# Shaping a minibinder against a LuxR family regulator

The target was a LuxR family transcriptional regulator from Nitrospirota, possibly just one domain of the full protein. Members of this family typically bind DNA through a small helical domain.

The site was a largely helical surface with a nonpolar middle and a polar rim. The binder, 94 residues long, began with its second helix lying across that surface and its first and third helices on either side. The structures were all modeled, so every effect on binding described here is a prediction and was not measured.

Target sequence: MRTRKKKGQAMEPLQTTESLPFLTSDIDVLTALEQKGLTKREIQVLEWVARGKTNSEIGMILQISPRTASKHLEHIYTKLGVESRTAAVVVFLEMLQESGQIQKAKTRHPPPPYS

Starting binder sequence: SLKEKKRETREMFIYLKDEIKKGGLGSNELVQYLTSFYYFLQNLLKDEGEKEYLREALLQFFKFLNKYEPDDEEGGKKKKEEDDDDDDEFFLKN

Predicted starting complex, target first:
């Protein structure tokens, strides 16, 4: 039984994460991740994790086994000093925000109209 | 106005929290909510003086997610430590 009530606010369903831009080309973020010891493959894994992909999906995308993807994630957690998928993504998102590259690379998407 | 943007952020946070509390989500779905909330904030809070609020709102959403136990094994371990109601404290201090 659900909420029929709704959200009539300025809220719309969020976009799927597959439409979100991710920036392997963001030099400052790549450099920061490499300074934490992430390999190029681990950075690729982290980017797809941030889009919400499963280990099986990452394996298909990167042409590695799901077990290999899981092993990359264990190394990522250690190198970032985190213990969870969501924490790894928070660290990644904070790096993207500090670089400022997300704001410049993403087209201006106007927010819902304000009055 | 920043007041309006903070209201929208709180409403989105509450909406997403209610959806997540329905349960049945794995770690990959929690990440999808986290990343989507981040981009919602980026599109809403564009001014330089708003970036600290954006970061704090993101971290508050992460704090809520950290209390959630995902259904899959692909996530790492979570530490449960906080009351359910404390995650709104940041947003009540507008």
């Amino acid at each position: 039984m659900r909420t029929r009530k709704k959200k009539g606010q300025a809220m719309e369903p969020l976009q799927t994460t597959e439409s979100l831009p991710f920036l392997t080309s963001d030099i400052d973020v790549l450099t920061a991740l490499e300074q934490k010891g992430l390999t190029k493959r681990e950075i690729q894994v982290l980017e797809w994790v941030a889009r919400g992909k499963t280990n099986s999906e990452i394996g298909m995308i990167l042409q590695i086994s799901p077990r290999t993807a899981s092993k990359h994630l264990e190394h990522i957690y250690t190198k970032l000093g985190v213990e969870s998928r969501t924490a790894a993504v928070v660290v990644f998102l904070e790096m993207l925000q500090e670089s400022g590259q997300i704001q410049k690379a993403k087209t201006r998407h106007p927010p819902p109209p304000y009055s | 106005s920043l007041k309006e943007k903070k209201r929208e952020t709180r409403e989105m946070f509450i909406y997403l929290k209610d959806e997540i509390k329905k349960g049945g989500l794995g770690s990959n779905e929690l990440v999808q909510y986290l990343t989507s909330f981040y981009y919602f904030l980026q599109n809403l809070l564009k001014d330089e003086g708003e970036k600290e609020y954006l970061r704090e709102a993101l971290l508050q959403f992460f704090k809520f997610l950290n209390k959630y136990e995902p259904d899959d094994e692909e996530g790492g371990k979570k530490k449960k430590e906080e009351d359910d109601d404390d995650d709104d404290e940041f947003f009540l201090k507008n």

The target's A50, T86, V89, V90 and L93 formed the middle of the site. L14, T17 and L20 lay toward its N terminus, while G52, T54, N55 and R85 lined the rim. Every substitution was made in the binder, and each variant was compared with the parent, meaning the best design up to that point.

## Round 1: Y38S

The binder's Y38, on the second helix, rested against the target's L93. With serine there, the predicted grip on the target loosened sharply, and the parent was kept. The model could no longer place the binder with confidence. Serine is probably too small and polar to cover the leucine as the aromatic ring had.

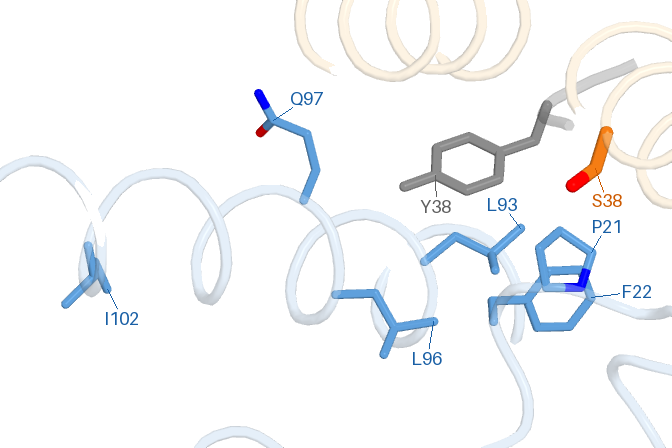
Y38S near the target's L93, L96 and Q97, with the old side chain in gray, the new one in orange and target residues in blue. Throughout, dashed lines are the polar contacts of just the one model drawn; a bond that most other predictions lack is treated as absent in the text.

## Round 2: F37R, Y39F and L58P

In the parent, Y39 lay against the target's L20, while F37 and L58 only grazed the target's L14 and L93, respectively. Given these substitutions, the model expected much diminished binding, and they were dropped. No reliable complex emerged. Proline could have disrupted the third helix, and arginine put a charge in place of a hydrophobic ring, but their effects could not be separated from that of Y39F.

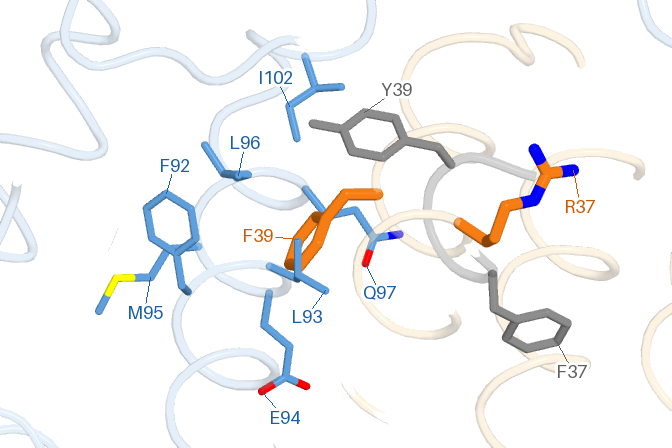
Y39F and F37R, laid onto the parent's pose, with the target's L93, L96 and Q97.

## Round 3: E8I, L30Q and L34F

The binder's L34 sat on the target's T86, V89 and V90. L30 brushed the target's T86, and E8 had no lasting contact. As a result of the three changes, predicted affinity decreased greatly, so the parent stayed. The binder's position became uncertain. A rigid phenyl ring may have crowded the central patch, although glutamine at 30 could also have disturbed the helix's packing.

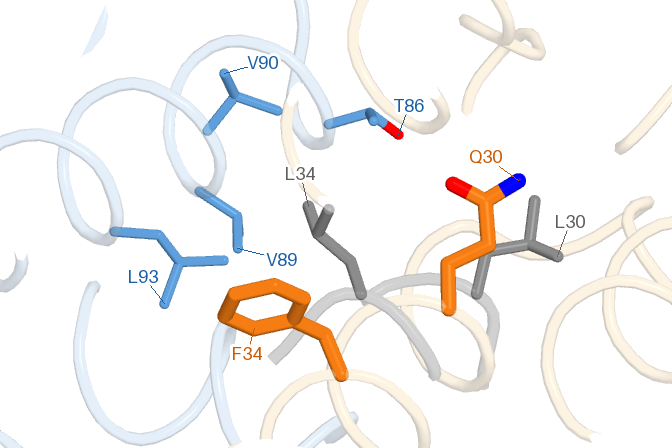
L34F and L30Q with the target's T86, V89, V90 and L93.

## Round 4: L30Q, R55Y and E74K

The binder's R55 formed a salt bridge with the target's E94. Its E74, in a loop, lay against the target's T54 and N55 and paired with R85, while its L30 was marginal to the interface. It seemed from the model that this set left affinity far lower, and it was discarded. There was no dependable pose. Losing both ion pairs and bringing a lysine toward an arginine offered a plausible explanation, though L30Q was again present.

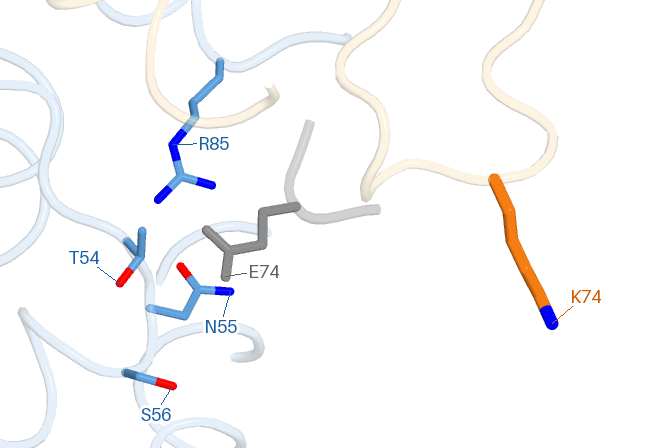
E74K, laid onto the parent's pose, with the target's T54, N55 and R85.

## Round 5: E8Q, Y39V and F62I

The binder's F62, on the third helix, covered the target's T86, A87 and V90. Y39 met the target's L20, and E8 touched nothing steadily. This variant's modeled grip was much looser, and the parent was retained.

The binder shifted. I62 reached only the target's V90, V39 skimmed the target's S19, and Q8 stayed clear. Although L34 gained the target's L93, the first helix came off the target's M11 and L14. Reduced coverage by the smaller, branched side chains may have contributed, but no single substitution could be blamed.

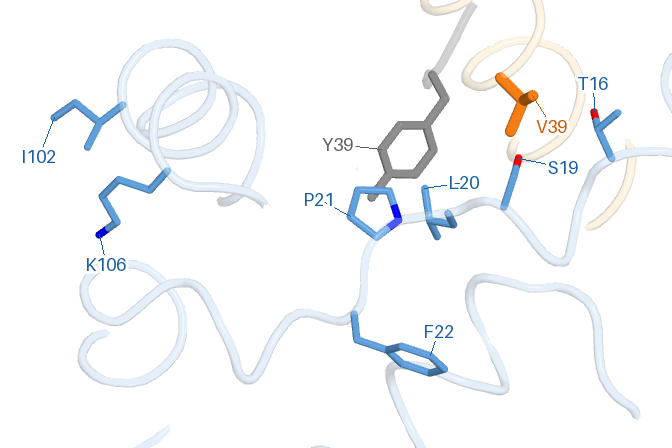
Y39V with the target's T16, S19, L20 and P21.

## Round 6: L16K, Y38V and K46L

The binder's L16 and Y38 leaned on the target's L14 and L93, respectively, whereas K46 made no steady contact. For this combination the model expected greatly diminished binding, and nothing was carried forward. It found no convincing arrangement of the two chains. As in round 1, a short side chain at 38 probably left the target's L93 poorly covered, and the new charge at 16 may have added to the cost.

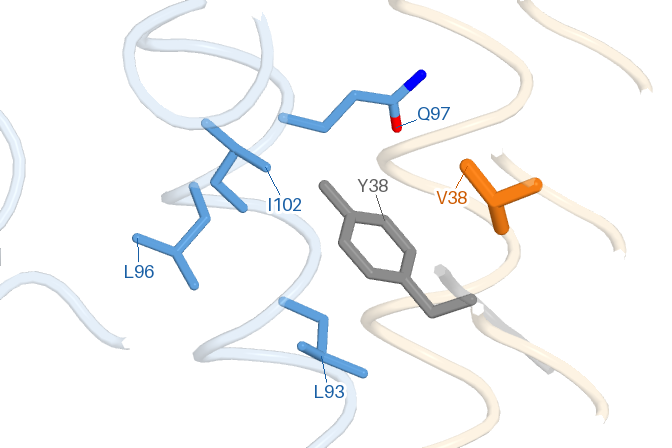
Y38V, laid onto the parent's pose, with the target's L93, L96, Q97 and I102.

## Round 7: E8M

E8, on the binder's first helix, had no persistent partner on the target. After the change to methionine, predicted affinity held about level, and the parent stayed. M8 found no partner either, and the binder's T35 lost touch with the target's L20. Extra hydrophobicity apparently offered little where it had nothing to bury against.

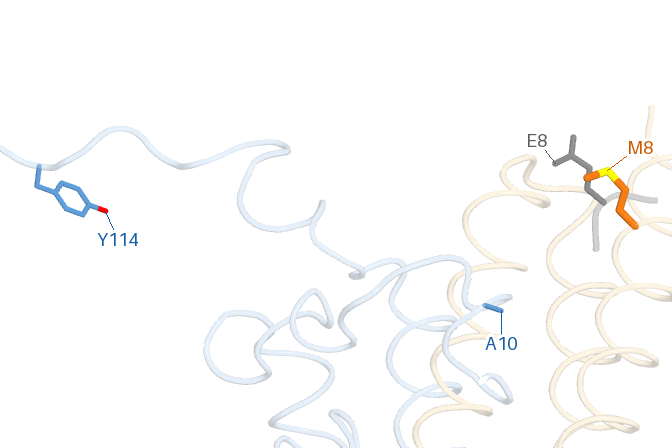
E8M with the target's A10 and Y114.

## Round 8: Q32K

The binder's Q32 lay against the target's T17 and hydrogen-bonded to the backbone of its G52. Lysine appeared to leave the computed affinity higher, and this variant became the parent.

K32 rested on the target's G52 without the hydrogen bond. The pose shifted, and the binder's M12, L16 and S36 left the target's L14. The gain belonged to Q32K alone, yet these contacts did not explain it. Perhaps the flexible lysine let the helix settle differently.

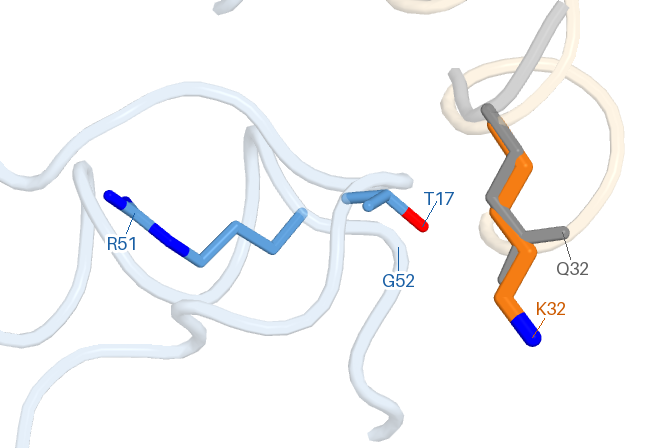
Q32K with the target's T17, R51 and G52.

## Round 9: I14F, T35V and E73D

The binder's T35 touched the target's L20 and A50 and hydrogen-bonded to the A50 backbone. Neither I14 nor E73 had a steady contact. The predicted grip tightened, and all three substitutions were carried forward.

In a shifted pose, V35 nestled against the target's T17, L20 and L93, while F14 and D73 remained unengaged. The binder's Y39 picked up the target's L20, its E74 paired with the target's R85, and its K51 left the target's Q101. Valine is shaped like threonine with a methyl replacing the hydroxyl, which plausibly suited the neighboring leucines, though it was not tested alone.

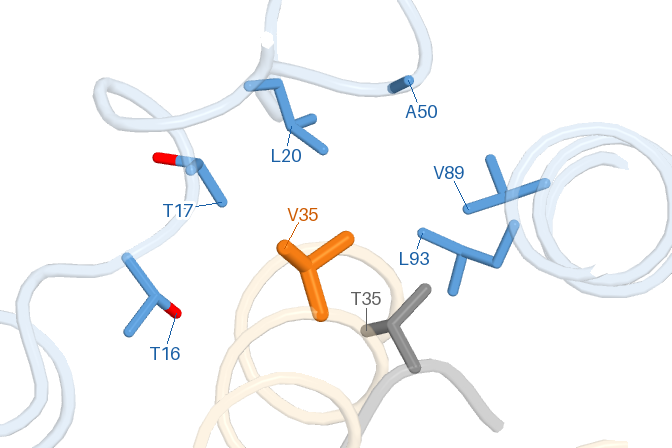
T35V with the target's T17, L20, A50 and L93.

## Round 10: S36N, E48L and K77E

The binder's S36 touched the target's L14 in this parent, its E48 grazed the target's Q101, and its K77 formed a salt bridge with the target's E83. Given all three substitutions, the model expected essentially unaltered binding, so the parent was kept.

The pose moved, and N36 hydrogen-bonded to the backbone of the target's T17, while L48 and E77 had no steady partners. The binder's E69 gained hydrogen bonds to the target's S84 and R85, and its L58 reached the target's L93. Meanwhile Y39 lost the target's S19, and E74 lost its salt bridge. Gains and losses may simply have balanced.

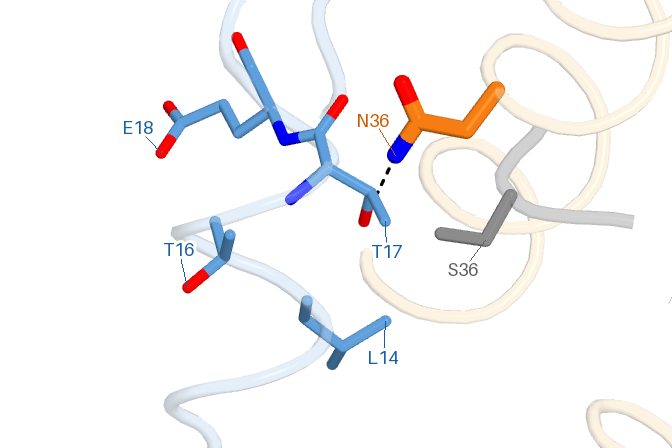
S36N with the target's L14, T16, T17 and E18.

## Round 11: L34R

The binder's L34 now lay against the target's V89, V90 and L93. As a result of L34R, predicted affinity fell steeply, and leucine was retained. The model could not settle on a pose. Arginine would have brought a long, charged side chain into wholly nonpolar surroundings. Together with round 3, this suggested that the patch preferred an aliphatic residue of about leucine's size.

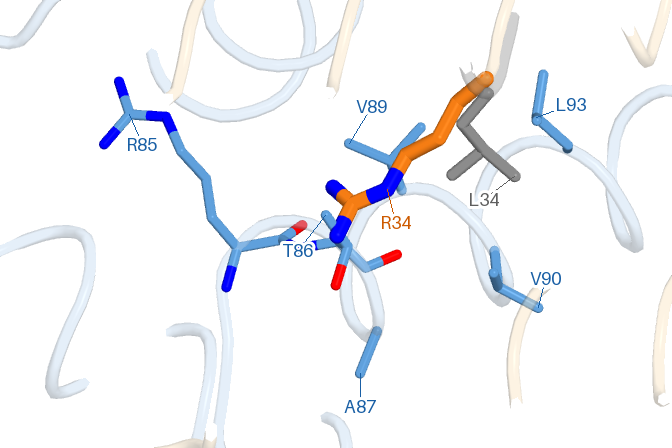
L34R, laid onto the parent's pose, with the target's T86, V89, V90 and L93.

## Round 12: D18E, F62H and D88T

The binder's F62 still covered the target's T86, A87 and V90, whereas D18 and D88 had no stable contacts. The model indicated that these substitutions left affinity higher, and the variant became the parent.

H62 preserved that packing and added hydrogen bonds to the target's T86 and the A87 backbone. E18 and T88 stayed out of contact. The binder's E69 bonded to the target's S84 and the backbone of R85 and T86, while its E74 lost the salt bridge to R85. A flat ring with polar nitrogens seemed well matched to this partly polar surface, although the gain could not be assigned to histidine alone.

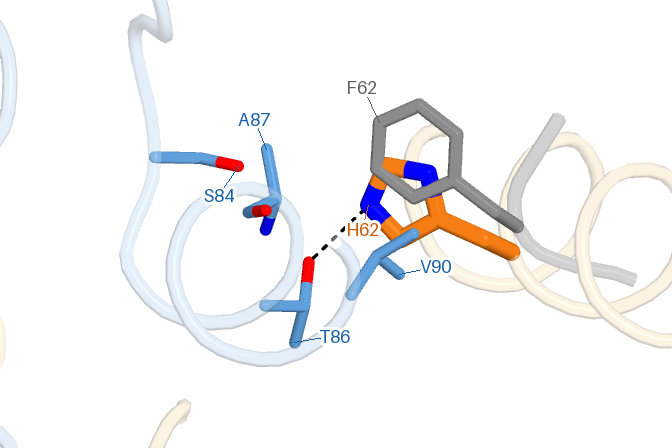
F62H with the target's S84, T86, A87 and V90.

## Round 13: Y39N

By now the binder's Y39 lay along the target's T16, S19 and L20, with hydrogen bonds to the backbone of the last two. With asparagine, the modeled grip neither tightened nor loosened appreciably, and tyrosine stayed.

N39 only hydrogen-bonded to the target's S19. The binder's N28 also lost the target's G52, and its D73 lost a salt bridge it had acquired with the target's R85. Despite its extensive contacts, the tyrosine ring appeared dispensable in this parent.

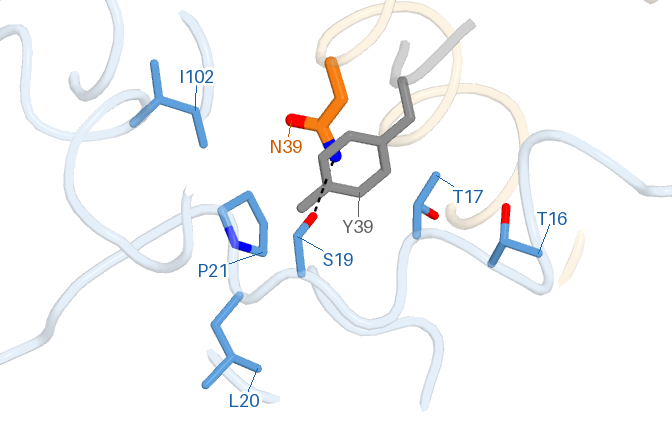
Y39N with the target's T16, S19 and L20.

## Round 14: Q42K, E48P and L54F

The binder's Q42 and L54 both brushed the target's Q97, and E48 had no steady contact. Given this set, the model expected much weaker binding, and the parent stood. No trustworthy pose remained, and such light contacts hardly explained the loss. Proline in the third helix or a bulkier residue at 54 may have disturbed the binder's own fold.

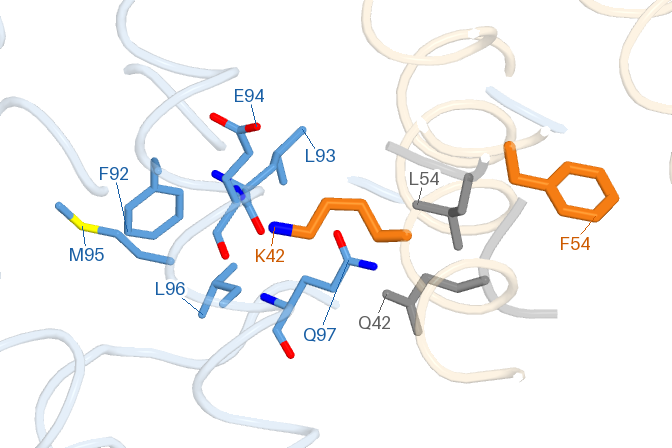
Q42K and L54F, laid onto the parent's pose, with the target's L93, E94 and Q97.

## Round 15: V35K

The binder's V35 sat among the target's T17, L20 and L93. With lysine in its place, computed affinity decreased drastically, so valine was kept. The binder lost any well-defined placement. Threonine and valine had both been accommodated here, so the space probably called for a compact, uncharged side chain.

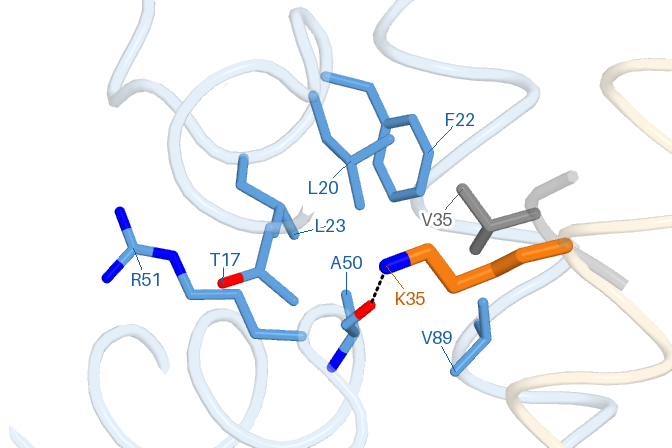
V35K with the target's T17, L20, A50 and V89.

## Round 16: V31H, K32T and Y33F

The binder's V31 was tucked against the target's A50, R85, T86 and V89. K32 touched the target's T17 and G52, and Y33 the target's M11. These substitutions seemed to leave predicted affinity far lower, and none was adopted. The model gave no reliable docking. Histidine may have been too large and polar for valine's niche, but the variant also gave up the lysine favored in round 8.

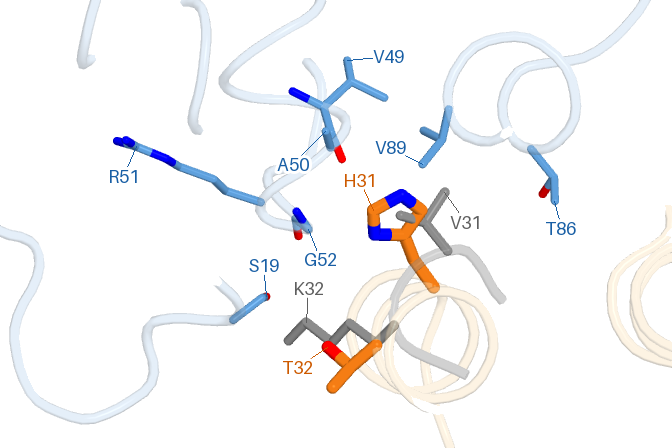
V31H and K32T with the target's A50, G52, T86 and V89.

## Round 17: V31L, Y39F and K51L

The binder's V31 occupied the same niche, its Y39 packed and hydrogen-bonded at the target's S19 and L20, and its K51 lay near a like charge, the target's K104. The predicted grip loosened greatly, leaving the parent in place.

L31 touched the target's V49 instead of A50, F39 packed without hydrogen bonds, and L51 met the target's Q101. The binder's S36 gained a bond to the target's Q15 backbone, but S27 left the target's R85, L34 left T86, and H62 lost its hydrogen bond to that threonine. Since position 39 had tolerated asparagine, extra bulk at 31 prying the helix away was a reasonable, unproven explanation.

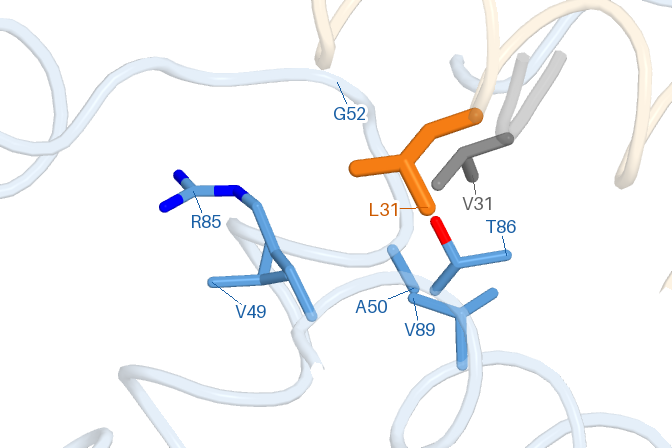
V31L with the target's V49, A50, R85, T86 and V89.

## Round 18: D73E

The binder's D73, in a loop, lay against the target's R85 and formed a salt bridge with it. Given glutamate, the model expected about the same binding, and aspartate was retained. E73 kept the salt bridge and hydrogen-bonded to the target's N55, while the binder's F40 reached the target's L14. The loop could apparently accommodate either acid, which also suggested that E73D had contributed little in round 9.

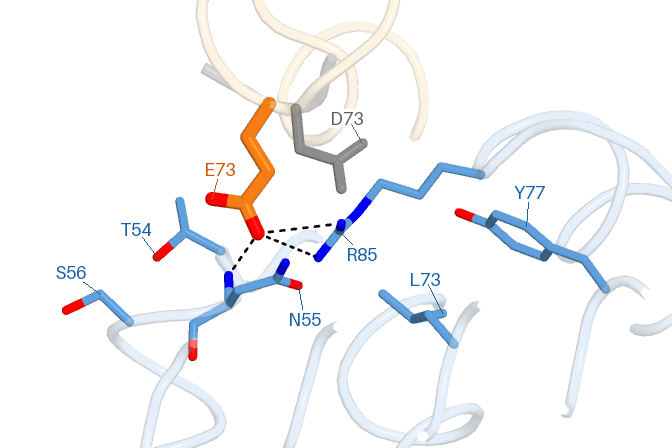
D73E with the target's T54, N55 and R85.

## Round 19: Y38L

The binder's Y38 still rested on the target's L93. As a result of Y38L, predicted affinity decreased, though less severely than with serine, and the parent was kept.

L38 touched the target's L93 and I102, and the binder's Q42 engaged the target's Q97 and I102. However, the pose shifted, and Y39 lost its hydrogen bonds to the target's S19 and L20. Leucine probably supplied some of the necessary hydrophobic bulk without seating the helix as the broad ring did.

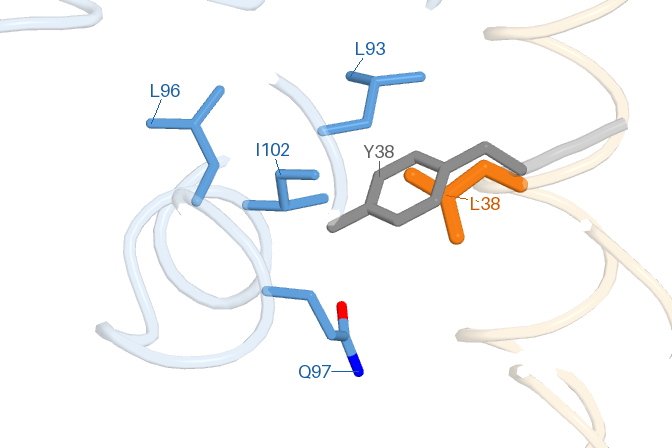
Y38L with the target's L93, L96, Q97 and I102.

## The final design

The best design came from round 12 and carried I14F, D18E, Q32K, T35V, F62H, E73D and D88T. It was predicted to bind far better than the starting design, with a confidently modeled interface.

Final binder sequence: SLKEKKRETREMFFYLKEEIKKGGLGSNELVKYLVSFYYFLQNLLKDEGEKEYLREALLQFHKFLNKYEPDDDEGGKKKKEEDDDDDTEFFLKN

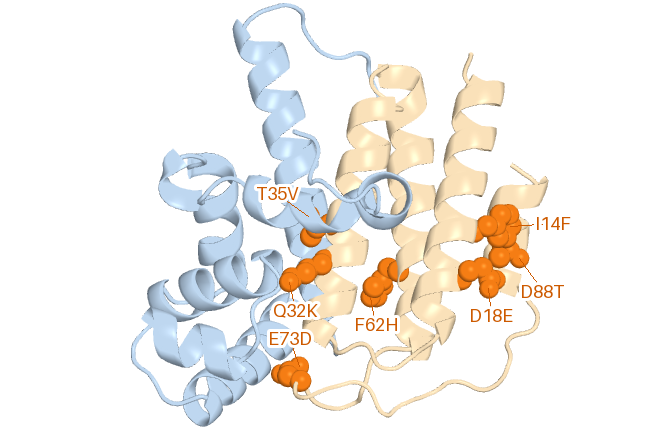
The final complex, with the target in pale blue, the binder in pale orange and side chains that differ from the start as orange spheres.

## What this target wants from a binder

The predictions favored a closely fitted, largely nonpolar face on the binder's second helix. That meant leucine at 34 over the target's V89, V90 and L93, compact valine at 35 beside the target's L20, and tyrosine at 38 against the target's L93. Valine also seemed to suit position 31, against the target's A50 and T86, although its replacements were tested only in combination.

Around that core, the predictions favored lysine at 32 near the target's G52 and, less certainly, histidine at 62 to pack and hydrogen-bond at the target's T86 and A87. The binder's E69 and D73 complemented the rim at the target's S84 and R85, with either acid serving at 73. Positions 8 and 39 each tolerated a very different side chain.

The clearest things to avoid were a positive charge at 34 or 35 and a smaller side chain at 38. Larger residues at 31 or 34 and prolines in the third helix also appeared only in variants with much weaker predicted binding, though always alongside other substitutions.